# Fitting a minibinder to an alphaproteobacterial putative acetyltransferase

A surface rich in alanine gives a binder little to grip. This site, on a putative acetyltransferase from Alphaproteobacteria, combines an alanine-rich helical face with a neighbouring strand and scattered charged side chains. The problem is to cover shallow nonpolar ground while accommodating the polar groups around it, using a 70-residue minibinder that presents two helices.

Target sequence: MSAAPVLAIRPVEPADAGQIAALYAHHVLHGTATFDTDPPGAEHWREKISQCLGRQWPFLVALDEAGTILGYAYATQFRDRPAYAHACEDSIYVRADRTGQGVGRALLAALVAAAAARGFTQMLAVIGGGEPGSVALHGRLGFRHAGRMEKVGRKFGQWLDTVYMQRALGDEAPADRPEPNRKDEP

Starting binder: DDGDEAVERVIIEIIINLIKELIKAIKKSGGDGDGEIDPEEIESLIYRIAFYVQLLLEMRRRRRRRRRDD

Predicted starting complex, target first:
Amino acid sequence: MSAAPVLAIRPVEPADAGQIAALYAHHVLHGTATFDTDPPGAEHWREKISQCLGRQWPFLVALDEAGTILGYAYATQFRDRPAYAHACEDSIYVRADRTGQGVGRALLAALVAAAAARGFTQMLAVIGGGEPGSVALHGRLGFRHAGRMEKVGRKFGQWLDTVYMQRALGDEAPADRPEPNRKDEP
Amino acid sequence: DDGDEAVERVIIEIIINLIKELIKAIKKSGGDGDGEIDPEEIESLIYRIAFYVQLLLEMRRRRRRRRRDD
Repeated sequence: MSAAPVLAIRPVEPADAGQIAALYAHHVLHGTATFDTDPPGAEHWREKISQCLGRQWPFLVALDEAGTILGYAYATQFRDRPAYAHACEDSIYVRADRTGQGVGRALLAALVAAAAARGFTQMLAVIGGGEPGSVALHGRLGFRHAGRMEKVGRKFGQWLDTVYMQRALGDEAPADRPEPNRKDEP
Repeated sequence: DDGDEAVERVIIEIIINLIKELIKAIKKSGGDGDGEIDPEEIESLIYRIAFYVQLLLEMRRRRRRRRRDD
């Protein structure tokens, strides 16, 4: 009988840092999807937001009708070297009490589209502990398995793998190579 | 591809739901005698819809470019 939540997604704003910090802190303290063990505070998140906005790296939040952040997602360049300029890594987190309600699906779908629009051509997911919900979500949105690194993390006294998944965001880069628009061609 | 279709479907669902909320907000202003239009709510819904429409159009533009290159 309960109505599905009305879900709005928008770009992040600096004022979101406090809610994002609280949301992420829960996952740091109680889960294995992140290998962080000491939750960063709002100032760290303000810096992250500023970095993403300045680089035009998409950073999205999902909100309910009351303005509560139910989840967030961002895409950042996979590695610093310039040759990676077209590959991004997603990071997506949903409130633990709001899973299974389509929040992650909406965030990841919007993020894939925003990352493609920004010019990334590959998106990677690096999934701590191989968390099955995240693996399934990414698979449903077109990611394929790209590898598993065994026992690379240690948290809560247990060894943790990471699972890599990947999808294309467009055709081959660079899409700005000369396309024969109206050139005569043999 | 199947992945692009899956993403577009979700974005369209989001747009439809936001349009339904916009319609509710407009009808609320006409329905119960004190239903003043809330311009900030209407504006917020319009901005959110516009964001997703832009994403959808960009995805379709990239798909048209790929087909042209084939």

All structures and binding effects here come from computation, not measurement. Each design is compared with the parent sequence, meaning the best one so far.

## Design 1: F51R and R62K

Both substitutions are in the binder's second helix. F51 rests against target P11, while R62 lies against target A116 and hydrogen-bonds to its backbone.

Following F51R and R62K, the complex is predicted to be far less stable, and the parent stays. No reliable binding pose emerges. Putting a charge where an aromatic ring covered proline is a plausible cause, although the two changes are not separated.

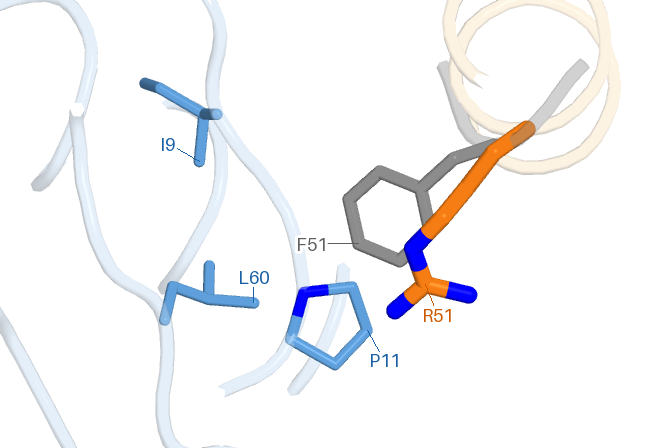
F51R near target I9, P11 and L60, with the variant overlaid on the parent's pose (old side chain gray, new orange, target residues blue). Only one of the repeated predictions is pictured each time, with dashes for its possible hydrogen bonds; the discussion ignores those that don't recur across predictions.

## Design 2: Y52F and M59A

In the binder's second helix, Y52 touches target I9 and hydrogen-bonds to its backbone, and M59 leans on target A113.

The predicted affinity of this variant comes out ahead, and it becomes the parent sequence. F52 gives up the hydrogen bond but contacts target I9 and A110, while A59 makes no persistent contact. Binder I14 now reaches target I9, binder R48 shifts from target A8 to R10, and binder G3 and R62 lose their hydrogen bonds to the target. Trimming these side chains may let the helices settle better, but neither substitution can claim the gain alone.

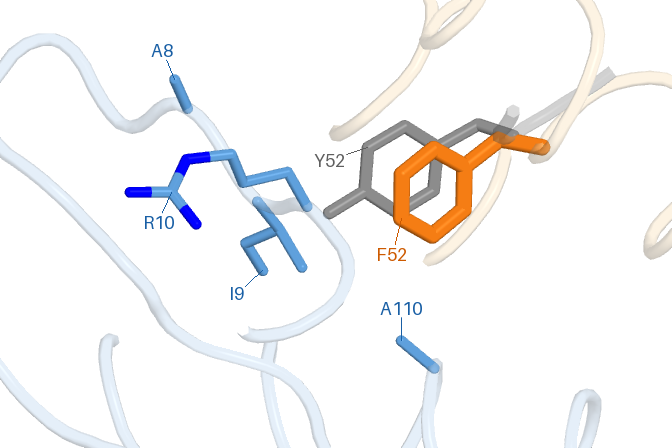
Y52F with target A8, I9, R10 and A110.

## Design 3: V10I and L55A

Binder V10, in the first helix, sits against target R105, A106 and A109. Binder L55, in the second, covers target A113 and A114.

Carrying V10I and L55A, the binder is predicted to be much weaker than the parent, and both are dropped. I10 keeps the valine's partners, but A55 reaches only target A113, which binder I11 now also touches. The shortened side chain is the likelier culprit: with only methyl groups on the target's side, the binder has to supply the bulk.

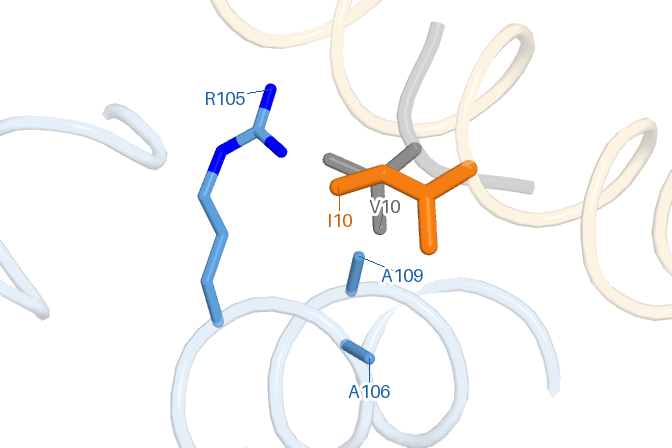
V10I with target R105, A106 and A109.

## Design 4: R9E and L18W

Both positions lie in the binder's first helix. R9 has no lasting contact with the target, and L18 touches target A8.

With R9E and L18W, the modelled complex is far more stable, and both are carried forward. W18 spreads across target A8 and I9 and hydrogen-bonds to the I9 backbone, while binder E9 stays out of the interface. Binder E13 trades its salt bridge to target R105 for contact with target L7, which binder N17 also reaches.

An indole suits an exposed stretch of backbone, since it offers a broad face and an NH donor together. That probably explains the gain, though the charge reversal could contribute indirectly.

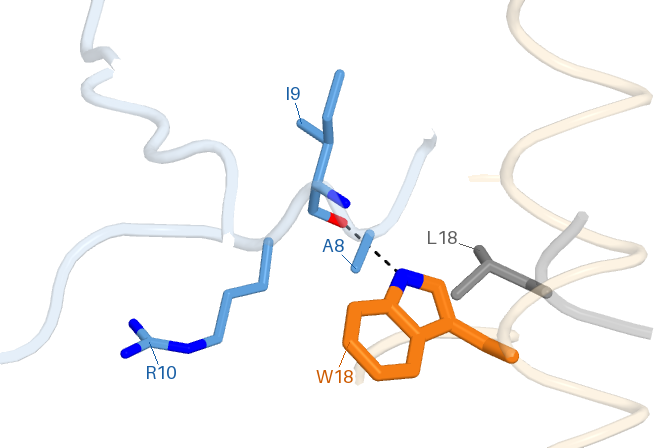
L18W with target A8, I9 and R10.

## Design 5: I14V and W18R

Binder I14 contacts target I9, one helical turn from W18, which covers target A8 and I9 and bonds to the backbone there.

This variant is predicted to bind far less strongly than the parent, which is kept. It finds no dependable pose. Arginine can donate hydrogen bonds but lacks the indole's rigid nonpolar surface, and valine shortens the adjacent contact, so together they may leave too little holding this edge.

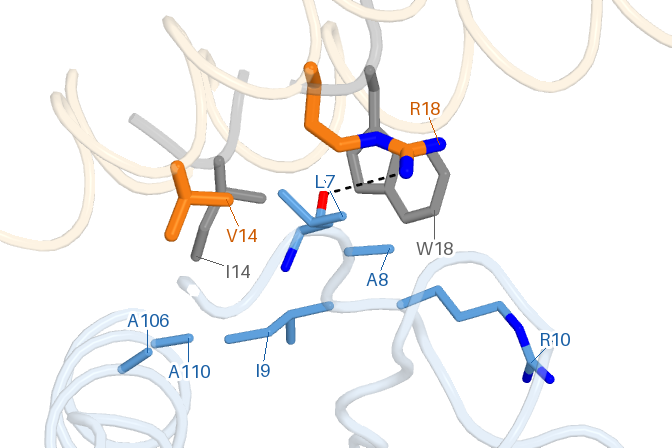
W18R and I14V with target L7, A8, I9, R10, A106 and A110.

## Design 6: V10Y and E13Y

In the binder's first helix, V10 now lies against target A106 and A109, and E13 against target L7.

Following these substitutions, the computed complex is about equally stable, so the parent stands. Y10 keeps both alanines and adds target R105, while Y13 stays on target L7. There is evidently room for aromatic rings here, but no net reward for the pair.

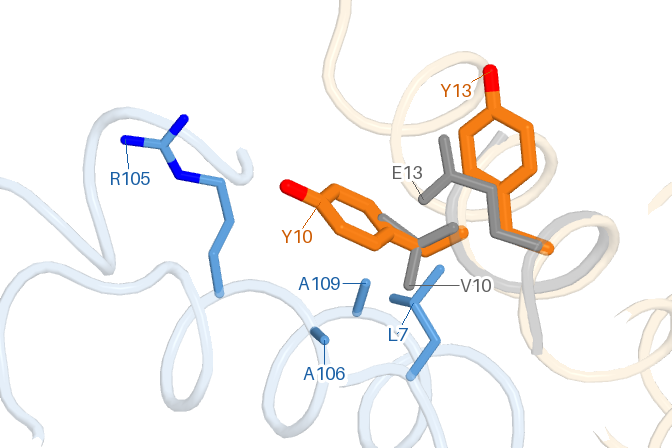
V10Y and E13Y with target L7, R105, A106 and A109.

## Design 7: G3A, A6E and E13D

Near the start of the binder's first helix, G3 only grazes target L141 and R167, and A6 grazes target R105 and L141. Binder E13 touches target L7.

The predicted affinity comes out ahead, and all three substitutions enter the parent sequence. Binder E6 forms salt bridges with target R105 and R140 and lies against L141. Binder A3 also settles on L141, and D13 keeps target L7, although binder R65 loses a salt bridge to target E172.

A carboxylate between arginines is the most obvious explanation. Alanine also favors helix more than glycine does, so the credit may be shared.

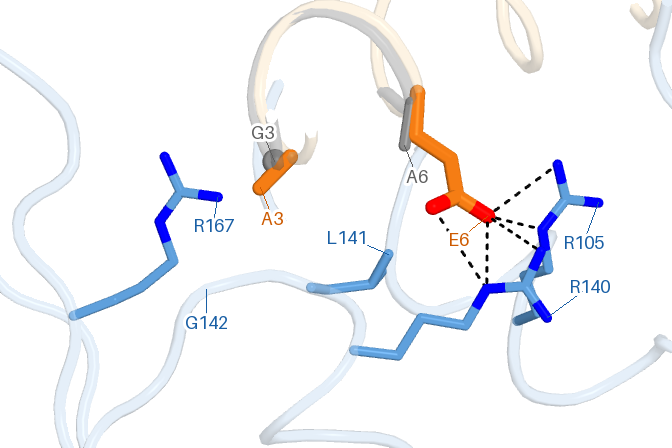
A6E and G3A with target R105, R140, L141, G142 and R167.

## Design 8: R48Y, R62S and D69R

Along the binder's second helix, R48 lies against target R10, putting like charges together. R62 touches target A116, and D69 has no stable partner.

Carrying these substitutions, the binder is predicted to be about as strong as the parent, which remains. Y48 contacts target R10 and P11 and hydrogen-bonds to target E13. S62 moves to target G170, and R69 pairs with target D171. These contacts look favorable and do not explain the flat result, though exposed polar pairs often do little more than replace water.

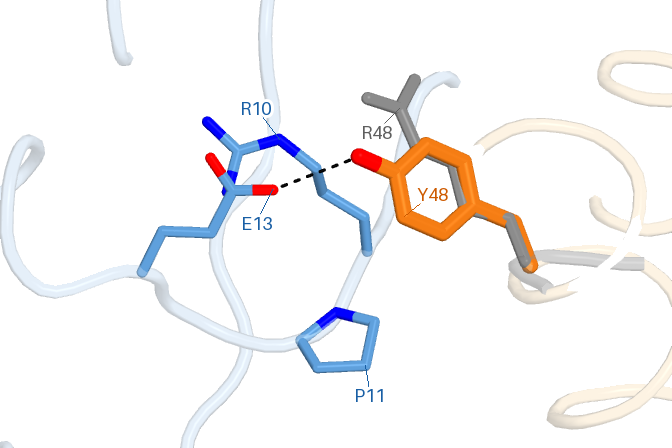
R48Y with target R10, P11 and E13.

## Design 9: S44K, E58N and R62S

These are also second-helix positions in the binder. S44 makes no regular contact, E58 skims target A117, and R62 rests on target A116.

With all three changed, the modelled complex is about as stable as before, and none is kept. K44 remains unengaged, N58 lies against target A117, and S62 only brushes target G170 and D171. Arginine at 62 seems dispensable, which points toward F51R as the trouble in design 1.

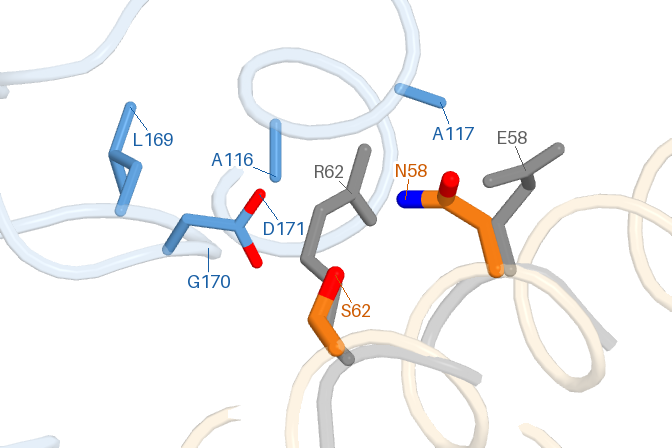
R62S and E58N with target A116, A117, L169, G170 and D171.

## Design 10: I14Q, E58N and D69R

Binder I14 sits against target I9, E58 is at the fringe of target A117, and D69 is free of the target.

The variant is predicted to bind about as strongly as the parent, which is retained. Q14 contacts target A8 and I9 and hydrogen-bonds to the backbone of target L7 and I9. N58 meets target A117, and R69 finds no partner this time. Binder R48 gains a salt bridge to target E13, while F52 loses target R10. The amide's backbone bonds may just repay the cost of replacing a nonpolar side chain.

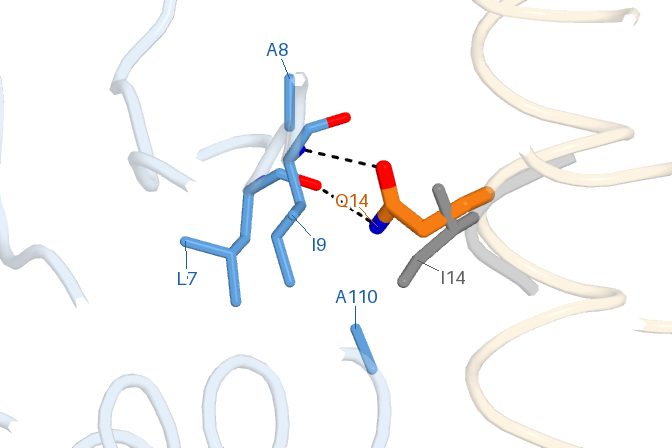
I14Q with target L7, A8, I9 and A110.

## Design 11: F51Y, E58N and D70Q

Binder F51 covers target P11 and L60. E58 just reaches target A117, and D70, the binder's last residue, has no consistent contact.

Following these substitutions, predicted stability is essentially unchanged, as is the parent. Y51 holds the same partners, N58 only skims target A117, and Q70 stays free. Set beside the arginine variant, this suggests that the ring is what matters at 51 and that a hydroxyl is tolerated.

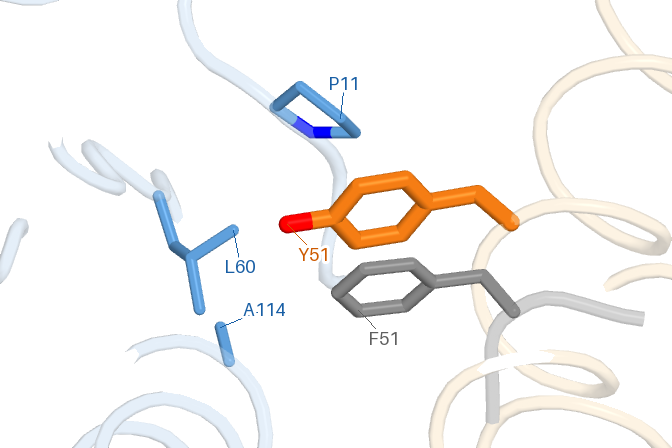
F51Y with target P11, L60 and A114.

## Design 12: E58N and R66K

Binder E58 makes marginal contact with target A117, and R66, farther along the same helix, has no lasting partner.

The computed affinity comes out about even, and the parent is kept. N58 is just as marginal, and K66 is unengaged. Both positions appear too peripheral for these changes to register.

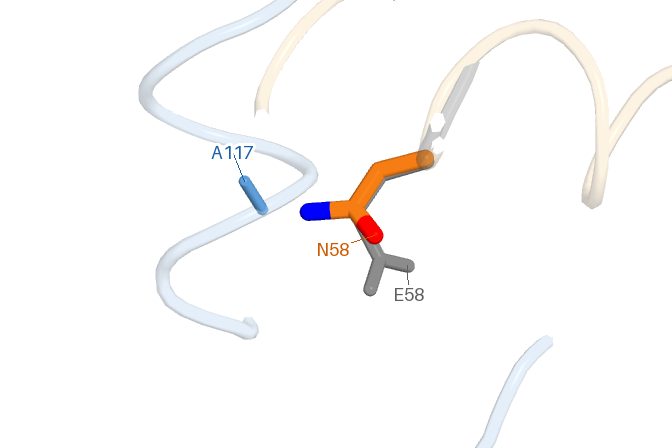
E58N with target A117.

## Design 13: E6H, D13K and L55Y

Binder E6 pairs with target R105 and R140 and touches L141. Binder D13 contacts target L7, and L55 lies over target A113 and A114.

Carrying these substitutions, the binder is predicted to be far weaker, and they are discarded. No trustworthy pose is found. Histidine removes the charge facing the arginines, lysine adds positive charge near target R105, and tyrosine may be too large for the flat alanine patch. Any of these could contribute.

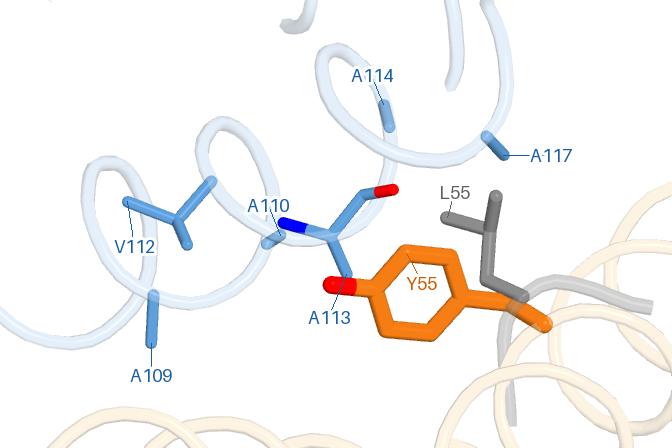
L55Y near target A109, A110, V112, A113, A114 and A117, with the variant overlaid on the parent's pose.

## Design 14: D13E and R48Y

Binder D13 touches target L7, and binder R48 lies beside the similarly charged target R10.

With D13E and R48Y, the complex is expected to be about as stable as before, so the parent holds. Binder E13 swaps target L7 for a salt bridge to R105. Y48 again contacts target R10 and P11 and bonds to target E13. The extra salt bridge may add little because binder E6 already pairs with that arginine.

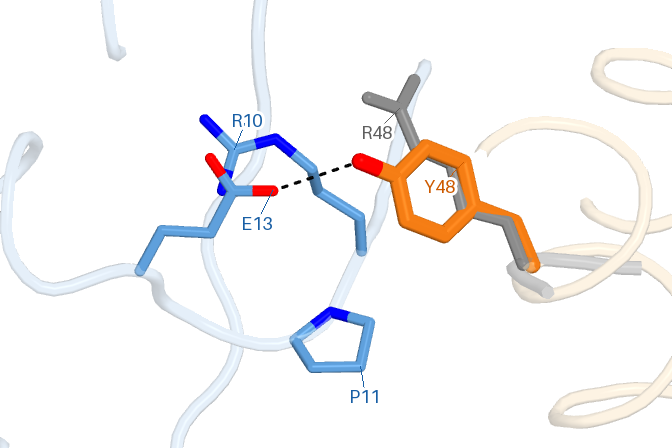
R48Y with target R10, P11 and E13.

## Design 15: S44K, R48Y and D69R

Binder S44 and D69 have no settled contacts, while R48 abuts target R10.

This variant is predicted to bind about as strongly as the parent and does not replace it. K44 grazes target E13, Y48 repeats its earlier contacts, and R69 pairs with target D171, while binder V7 loses target V112. Removing the like-charge pair has now brought no net gain in three combinations, suggesting that the repulsion is mild.

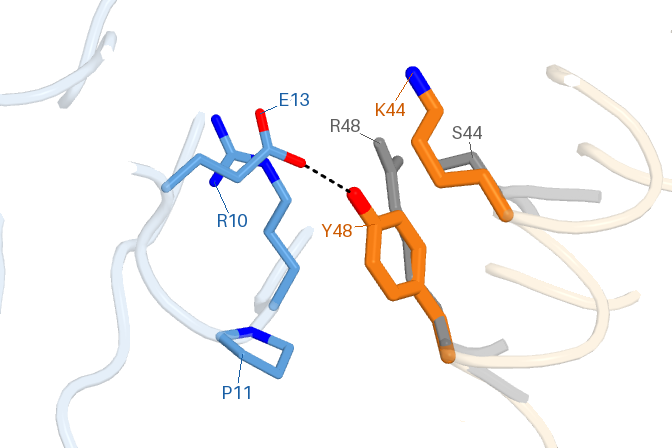
R48Y and S44K with target R10, P11 and E13.

## What this target wants from a binder

The best sequence overall is design 7, which carries G3A, A6E, R9E, E13D, L18W, Y52F and M59A. It is predicted to bind far better than the starting binder, and its interface is modelled with confidence.

Final binder: DDADEEVEEVIIDIIINWIKELIKAIKKSGGDGDGEIDPEEIESLIYRIAFFVQLLLEARRRRRRRRRDD

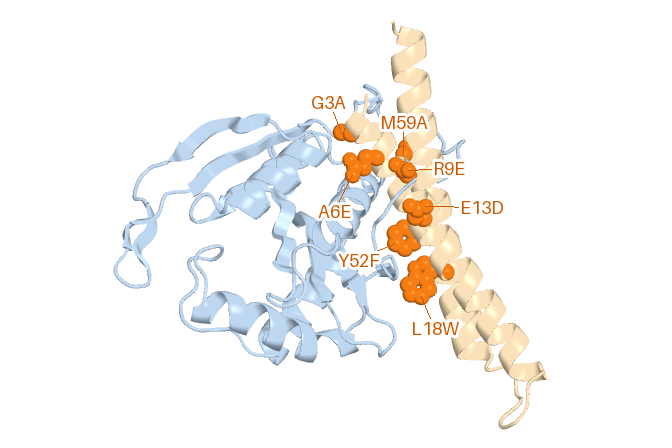
The whole final complex, with the target pale blue, the binder pale orange and side chains that differ from the start as orange spheres.

Along the target's L7 to P11 stretch, the predictions favor broad side chains and backbone hydrogen bonds. Binder W18 provides both at target A8 and I9, supported by binder N17, F52 and either isoleucine or glutamine at 14. Binder position 51 suits an aromatic ring over target P11 and L60.

On the alanine-rich helix, they favor medium aliphatic side chains: binder V7, V10, I11 and especially L55, although position 10 also accommodates tyrosine. At the basic end of the site, they favor acids, with binder E6 facing target R105 and R140 and binder D4 facing target R167.

The changes to avoid are those found in the large predicted losses: arginine at binder 18 or 51, alanine or tyrosine at 55, and losing the acid at 6 while adding lysine at 13. Each came with other substitutions, so the blame is inferred. The changes tried at binder 44, 48, 58 and the C-terminal end bring no predicted gain, even when they add attractive contacts.